# Reshaping a nanobody against a BP74 N-terminal domain-containing protein

The surface this nanobody covers is built from loops and short helical stretches, with acidic side chains set among aromatic rings and small nonpolar residues. It belongs to a BP74 N-terminal domain-containing protein, of which the sequence here may be a single domain. All structures and binding effects that follow are inferred by computation, and none has been observed in an experiment.

Target sequence: MEEAYFEVIDAWEDTLIIKLIDPIRIQEARDILAGRETEKTHVMGTVVKQPADYNPGWSYHLSPFSIQFFATAIEVCDGAFRDVEKYLEEVCGAFLPNCVFCPWASRLTKEVYIGDVPSDRII

Starting nanobody: EVQLVESGGGLVEAGGSLRLSCVASGLTSSKLDMAWFRQVPGQEREFVSHIRYFGGSAYYADSVKGRFTISRDNAKNAMYLQMNELKPDDTAVYYCAAVEGYPSYFRRPSAYDFWGQGTQVTVSS

Co-folded model of the target and the binder:
């Protein structure tokens, strides 16, 4: 199964890594980074209330199966990465009521590689 | 430090229009999310409208949607509220509010660090 990882930055300059597993979504992300896509550039996905190993600074991640790109701000799912962390108990309830997060002020910044090993090990 | 000054309030007949202004000063950064709240004596402050600095997305309370329009002029550090089809129930003190950041809970007064002194809007029937 193909997979790729991308860095996303929000209005607070916080960064979150997203994992993409759909070749169509991966190509869309690369088109955004290359400037070929200029409208559907904002990340949307379903919050999973568990850390992912590629996001060690966050207690949540976006489900790789749920990620898509959109163009138009949507109030009910808009917000900041740090607020999802701060109000995690309210997520999928009073905050982000369908677990959908669509941080409209966010932007993809680069493709990243999560294959690094500890410096004392070679694979 | 950030200071906010509202203007444009007054007395208007039902069905009329008013335009409120809020000018920010003392900024070290112009990256403010801004909002209007209103308050009737003896009640809590009620959310009216919010405008993002990034991308200028505007959000409204259901009670004012379609009648009120929030806008901003970042060059003047100003925010505006165009209020059309005013109703007696719109009578309140209107407050300008601001925060540096991108609050998710922007309908809550606690999301905002800076507040103006308010301007009275009175809508007669």
């Amino acid at each position: 199964m193909e997979e790729a990882y991308f860095e996303v930055i929000d209005a607070w300059e916080d960064t979150l890594i997203i994992k993409l597993i759909d070749p169509i979504r991966i190509q869309e992300a690369r088109d955004i980074l290359a400037g070929r896509e200029t409208e559907k550039t904002h990340v949307m996905g379903t919050v999973v209330k568990q850390p992912a190993d590629y996001n060690p600074g966050w207690s949540y991640h976006l489900s790789p199966f749920s990620i898509q790109f959109f163009a138009t701000a949507i109030e009910v799912c808009d917000g900041a990465f740090r607020d999802v962390e701060k109000y995690l108990e309210e997520v999928c309830g009073a905050f982000l009521p369908n677990c959908v997060f669509c941080p409209w002020a966010s932007r993809l910044t680069k493709e990243v590689y999560i294959g690094d090993v500890p410096s004392d090990r070679i694979i | 430090e950030v200071q906010l000054v509202e203007s444009g309030g007054g007395l208007v007949e039902a069905g009329g229009s008013l335009r409120l202004s809020c000018v920010a000063s003392g900024l070290t950064s112009s990256k403010l999310d801004m909002a209007w709240f209103r308050q009737v004596p003896g009640q809590e402050r009620e959310f009216v409208s919010h405008i993002r600095y990034f991308g200028g997305s505007a959000y409204y309370a259901d009670s004012v949607k379609g009648r009120f329009t929030i806008s901003r002029d970042n060059a003047k550090n100003a925010m505006y509220l165009q209020m059309n089809e005013l109703k007696p129930d719109d009578t309140a003190v209107y407050y300008c509010a601001a925060v540096e950041g991108y609050p998710s809970y922007f309908r809550r007064p606690s999301a905002y660090d800076f507040w103006g002194q308010g301007t009275q809007v009175t809508v007669s029937s």

Numbering runs sequentially along each chain and follows no antibody scheme. The binder engages the target through CDR2 and CDR3. Each variant is made from the running best, initially the starting nanobody, and compared with it. Substitutions are always in the binder.

## 1. R52→P and S57→Y

Problem: In CDR2, R52 forms a salt bridge with target D78, while S57 only grazes target A73 and W104. What happens with R52→P and S57→Y together?

Solution: The predicted effect is strongly negative, and the variant cannot be placed reliably on the target. Proline removes the charge and constrains the backbone, while tyrosine adds considerable bulk. Either could be responsible.

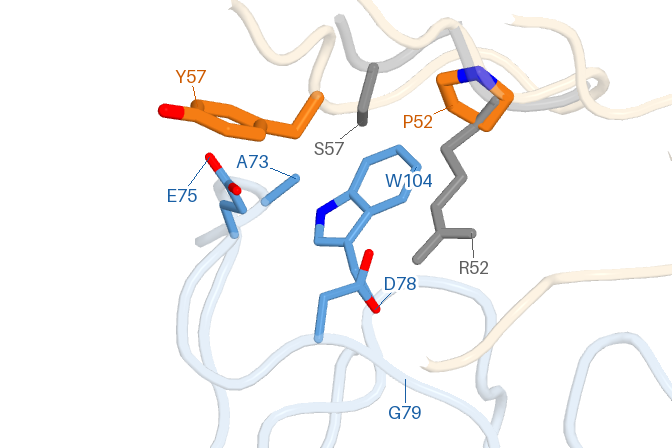
R52→P and S57→Y are laid onto the earlier pose near target A73, D78 and W104, with old side chains gray, new ones orange and target residues blue. Throughout, dashed lines are the polar contacts of just the one model drawn; the discussion ignores those that don't recur across predictions.

## 2. Y59→K

Problem: The binder's Y59, also in CDR2, rests against target E75 and hydrogen-bonds to target D78. How does Y59→K fare beside these acids?

Solution: Predicted affinity decreases sharply, and the binding mode becomes uncertain. A positive charge looks suitable here, but a flexible lysine probably cannot replace tyrosine's broad ring and well-placed hydroxyl.

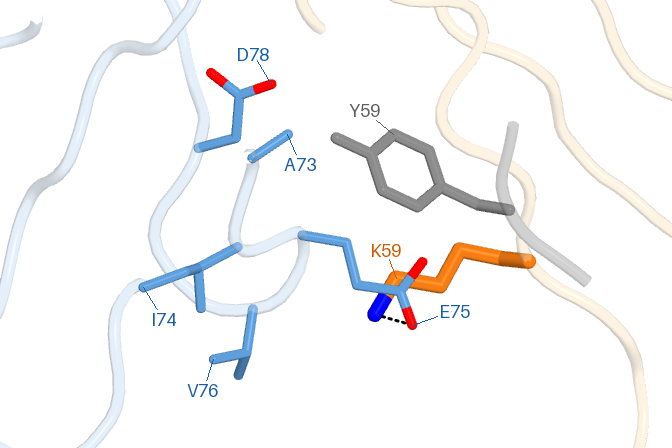
Y59→K is shown with target A73, I74, E75 and D78.

## 3. S57→I and F106→G

Problem: Binder S57 lies at the fringe of target A73 and W104, and F106 in CDR3 leans on target E75. What follows from S57→I with F106→G?

Solution: This variant scores below the running best and has no dependable pose. Glycine gives up the side chain that covers E75 and may loosen CDR3, while isoleucine may crowd CDR2. Their effects cannot be separated.

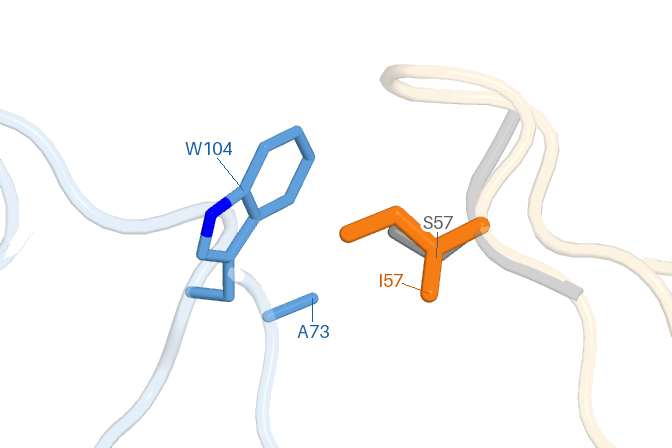
S57→I is laid onto the earlier pose beside target A73 and W104.

## 4. R52→Q

Problem: Binder R52 pairs its charge with target D78. What does R52→Q do on its own?

Solution: The predicted effect is large and negative, with no clear placement on the target. Glutamine can donate hydrogen bonds, but it is shorter and neutral, so the result suggests that D78 needs arginine's charge, its reach or both.

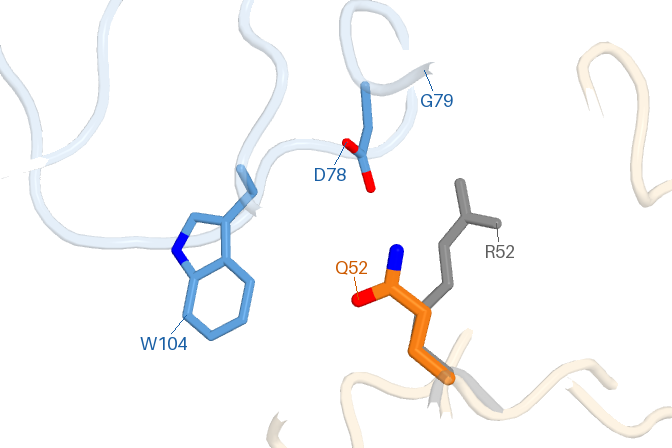
R52→Q is laid onto the earlier pose near target D78, G79 and W104.

## 5. S57→I and Y102→S

Problem: In CDR3, Y102 nestles against target A11, D78, G79 and A105 and hydrogen-bonds to D78. Binder S57 brushes target A73 and W104. What comes of combining S57→I with Y102→S?

Solution: The variant scores far below the running best, and its position on the target is unresolved. Serine keeps a hydroxyl but is probably too short to fill tyrosine's space or reach its partner. The isoleucine may contribute too.

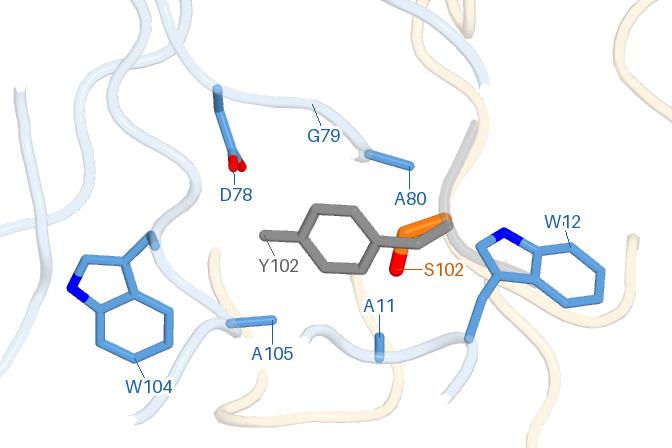
Y102→S is laid onto the earlier pose among target A11, D78, G79 and A105.

## 6. Y105→F

Problem: The binder's Y105, in CDR3, lies against target Y87 and F95 and hydrogen-bonds to target E90. What is the effect of Y105→F, which removes only the hydroxyl?

Solution: Predicted affinity increases, and this variant becomes the running best. F105 keeps the contacts with Y87 and F95 without the bond to E90. That bond may not repay the cost of stripping water from its partners, or it may hold the ring in a less favorable position.

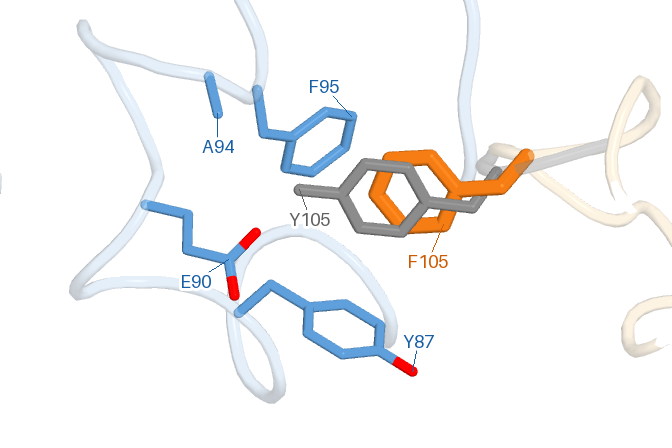
Y105→F is shown with target Y87, E90 and F95.

## 7. F106→Y

Problem: Next door, binder F106 rests on target E75. How does F106→Y, which adds a hydroxyl, compare?

Solution: The predicted effect is strongly negative, and no trustworthy pose emerges. The contacts do not explain so large a change, though the hydroxyl may lack room or a hydrogen-bonding partner.

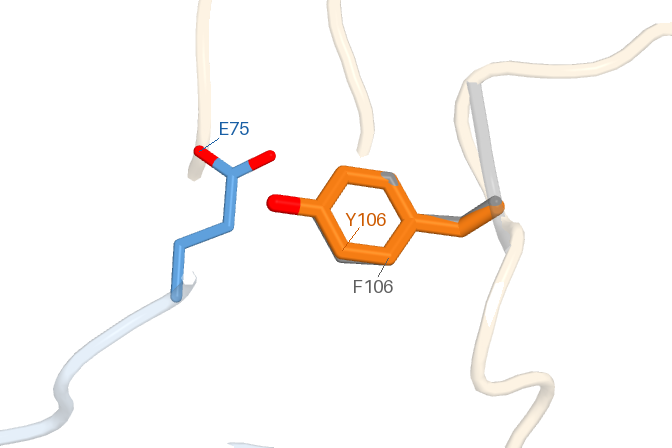
F106→Y is laid onto the earlier pose beside target E75.

## 8. Y102→I

Problem: Binder Y102 touches target A11, G79 and A105, and both contacts and hydrogen-bonds to target D78. What does Y102→I bring to this mostly small-residue patch?

Solution: Predicted affinity decreases steeply, leaving the binding mode undefined. Isoleucine is hydrophobic, but it is neither flat nor able to bond to D78. Together with the serine variant, this suggests that the site favors a long ring with a polar tip.

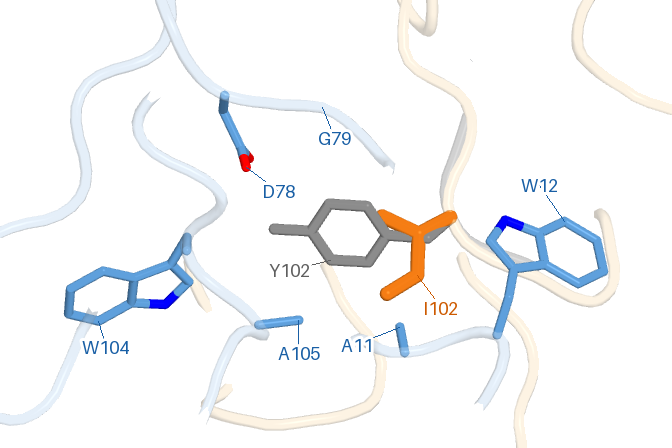
Y102→I is laid onto the earlier pose among target A11, D78, G79 and A105.

## 9. E100→M and F106→I

Problem: In CDR3, E100 makes only glancing contact with target W12, and F106 sits against target E75. Where do E100→M and F106→I leave the design?

Solution: The pair scores above the running best, and both substitutions are carried forward. M100 still only skims W12, and I106 still rests on E75, so the contacts offer little explanation. Removing a negative charge near an acidic surface may help, as may a more compact side chain at 106, but neither is tested alone.

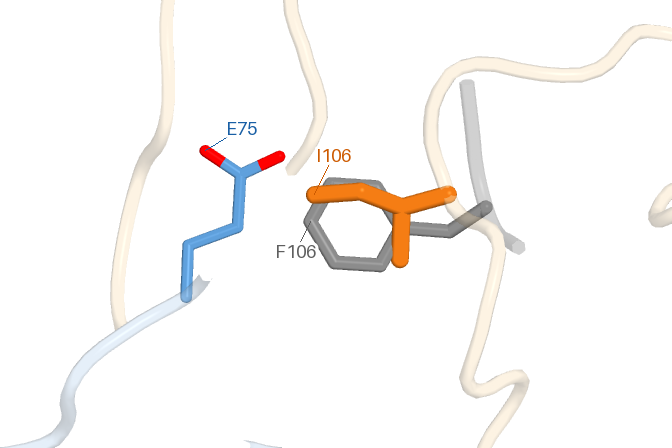
F106→I is shown beside target E75.

## 10. R108→E

Problem: The binder's R108, in CDR3, has no persistent contact with the target. Does the charge reversal R108→E matter?

Solution: The predicted effect is large and negative, and the complex can no longer be modelled reliably. No lost target contact accounts for this. Glutamate may be repelled by the acidic surface at a distance, or arginine may help maintain the shape of CDR3.

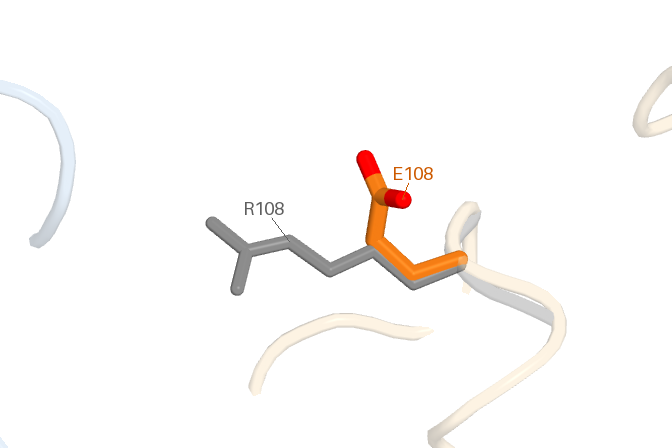
R108→E is laid onto the earlier pose, with no target residue close enough to be drawn.

## 11. Y59→H and S104→L

Problem: In the running best, Y59 lies against target E75 without its earlier bond to D78. Binder S104, in CDR3, hydrogen-bonds to target D83 and the backbone of A80, and touches target F95. What do Y59→H and S104→L do together?

Solution: Predicted affinity decreases markedly, with no convincing pose. Leucine cannot make serine's side-chain hydrogen bonds and probably overfills its space. Histidine also shrinks the ring at 59, so the loss cannot be assigned to leucine alone.

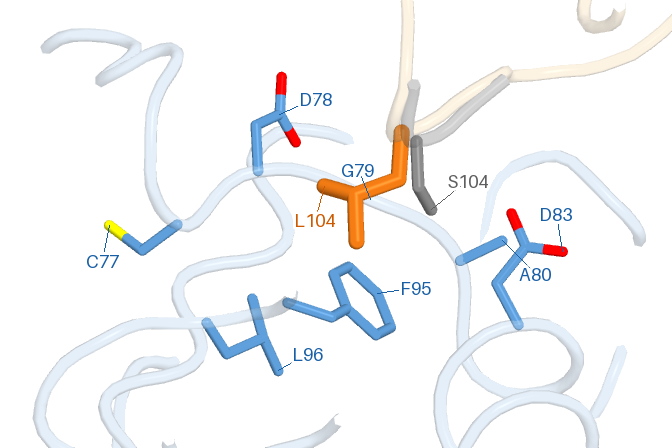
S104→L is laid onto the earlier pose near target A80, D83 and F95.

## 12. R52→F and F105→H

Problem: Binder R52 makes the salt bridge to target D78, and F105 meets target Y87 and F95. How does the design respond to R52→F with F105→H?

Solution: It scores far below the running best and loses any well-defined placement. Phenylalanine offers D78 no charge, echoing the glutamine variant, while histidine brings polarity to an aromatic patch. Both plausibly contribute.

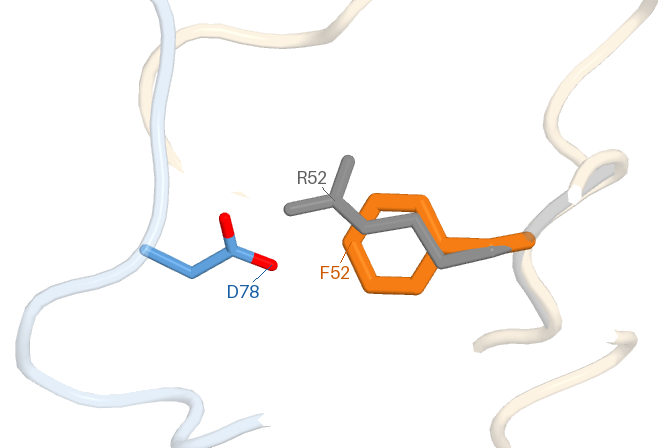
R52→F is laid onto the earlier pose beside target D78.

## 13. R107→K

Problem: In CDR3, R107 forms a salt bridge with target E75. What changes with R107→K, which keeps the charge?

Solution: The predicted effect is negative. K107 still pairs with E75, and binder Y59 even regains its hydrogen bond to target D78, so the contacts do not explain the decline. Arginine's broad, flat guanidinium group may engage the carboxylate better than lysine's amine.

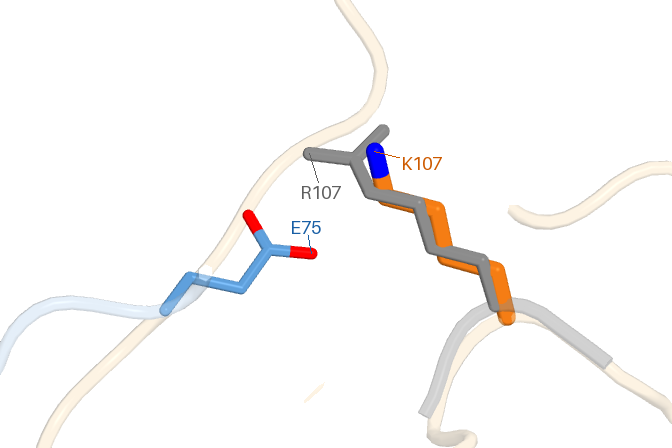
R107→K is shown beside target E75.

## 14. Y59→F and F105→L

Problem: Binder Y59 rests on target E75, and F105 on target Y87 and F95. What results from Y59→F with F105→L?

Solution: Predicted affinity decreases substantially, and the pose is in doubt. Phenylalanine at 59 rules out the hydrogen bond to target D78 seen in some designs, while leucine at 105 gives up ring-to-ring contact. Either loss could matter.

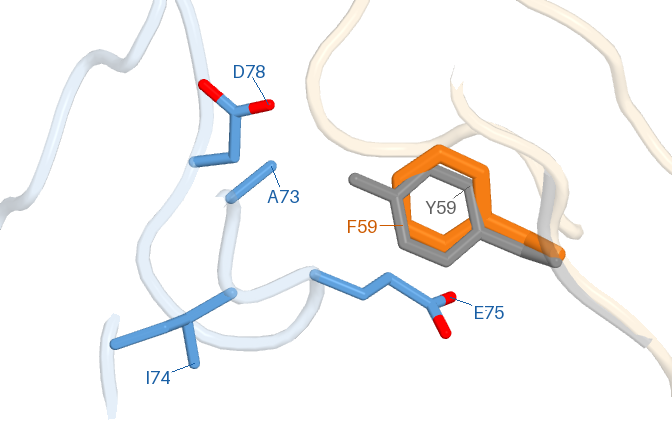
Y59→F is laid onto the earlier pose near target A73, I74, E75 and D78.

## 15. F105→G and I106→F

Problem: Binder F105 covers target Y87 and F95, and I106 touches target E75. What happens when F105→G accompanies I106→F, a return to the starting residue?

Solution: The variant scores far below the running best, without a credible binding mode. Earlier designs accommodate F106, which makes the missing ring at 105 the likelier cause, although this pair cannot establish that.

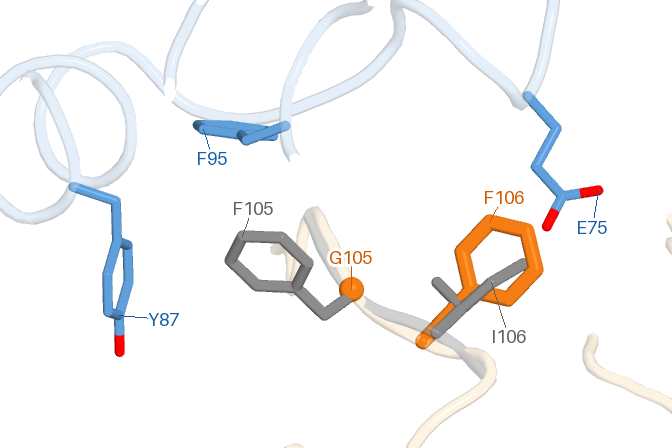
F105→G and I106→F are laid onto the earlier pose near target E75, Y87 and F95.

## 16. S57→G

Problem: In the running best, S57 makes only faint contact with target A73. What does removing its side chain, S57→G, do?

Solution: The predicted effect is positive, giving a new running best. G57 itself only brushes target A73 and W104, but nearby binder Y59 gains contact with target A73 and I74 and recovers its hydrogen bond to D78. Glycine's small size or backbone freedom probably lets CDR2 settle closer, consistent with the poor showing of the variants that carry tyrosine or isoleucine here.

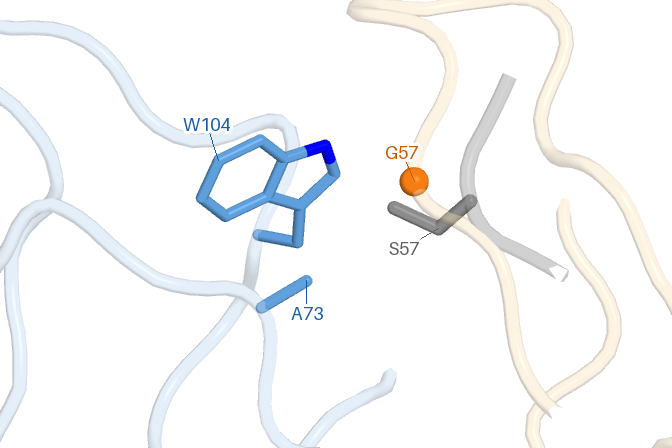
S57→G is shown with target A73 and W104.

## 17. F105→Y

Problem: Binder F105 still lies against target Y87 and F95. How does restoring the hydroxyl, F105→Y, fare in this altered background?

Solution: Predicted affinity decreases sharply. Y105 keeps the aromatic contacts and bonds to target E90 again, but binder F54 loses contact with target A105, and binder Y102 with target W12. The hydroxyl may shift the nanobody at the expense of packing elsewhere. Phenylalanine is thus preferred in both backgrounds tested.

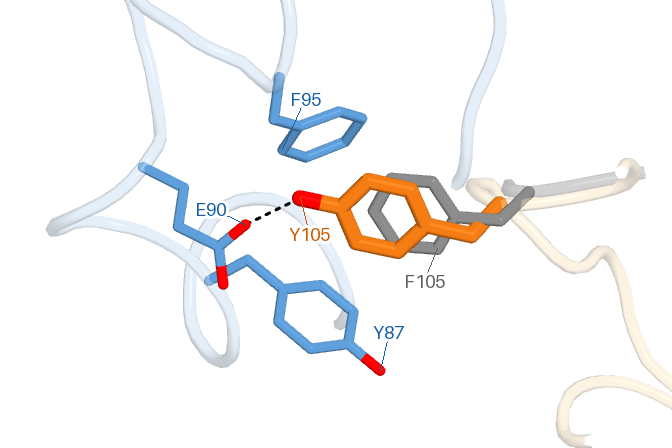
F105→Y is shown with target Y87, E90 and F95.

## 18. Y59→R

Problem: Binder Y59 now spans target A73, I74, E75 and D78 and hydrogen-bonds to D78. What is the effect of Y59→R?

Solution: This variant scores below the running best. R59 lies along target E75, forms a salt bridge with it and hydrogen-bonds to the backbone of A73, while binder Y102 gains a backbone hydrogen bond to target W12. However, position 59 loses I74 and D78, binder F54 parts from target A105, and Y102 no longer packs against W12. The new polar contacts apparently do not compensate for the fit that tyrosine provides.

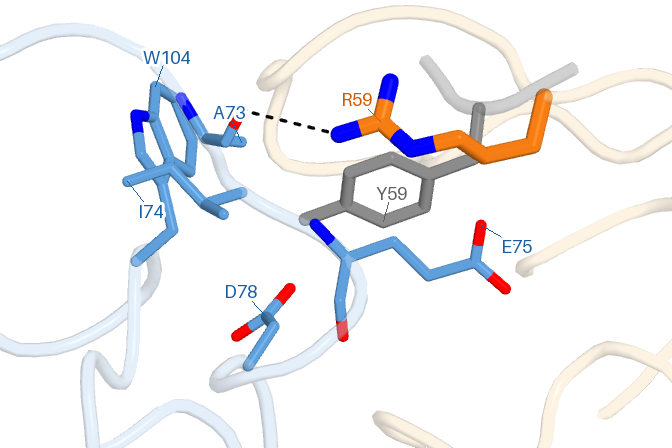
Y59→R is shown with target A73, I74, E75 and D78.

## The overall best design

The best design is variant 16, which carries S57→G, E100→M, Y105→F and F106→I. It scores far above the starting nanobody, and its interface is predicted with confidence.

Final nanobody: EVQLVESGGGLVEAGGSLRLSCVASGLTSSKLDMAWFRQVPGQEREFVSHIRYFGGGAYYADSVKGRFTISRDNAKNAMYLQMNELKPDDTAVYYCAAVMGYPSFIRRPSAYDFWGQGTQVTVSS

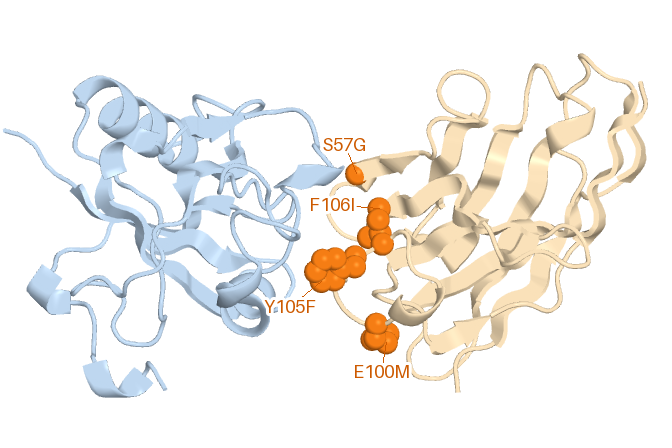
The whole final complex is shown with the target pale blue, the binder pale orange and the side chains that differ from the start as orange spheres.

## What this target wants from a binder

The predictions favor a binder that meets the target's acidic residues with well-fitted partners. Target D78 takes a salt bridge from binder R52 and hydrogen bonds from Y59 and Y102, whose rings also cover the neighboring loops. Target E75 pairs with binder R107, where arginine is preferred to lysine, and is flanked by the nonpolar I106. Binder S104 supplies a small polar side chain for target D83 and the backbone of A80, though it is never changed alone.

Around this polar center, the models favor phenylalanine at binder 105 against target Y87 and F95, and glycine at binder 57, which appears to let Y59 settle. Binder F54 rests on target A11 and A105 but is untested. M100 and I106 are supported only as a pair.

The predictions argue against removing the charge at binder 52, replacing the tyrosines at 59 and 102, placing tyrosine at 105 or 106, or putting glutamate at 108, and they hint that bulk at 57 is unwelcome. A new hydrogen bond or salt bridge does not by itself raise predicted affinity, and has to be weighed against the packing lost elsewhere.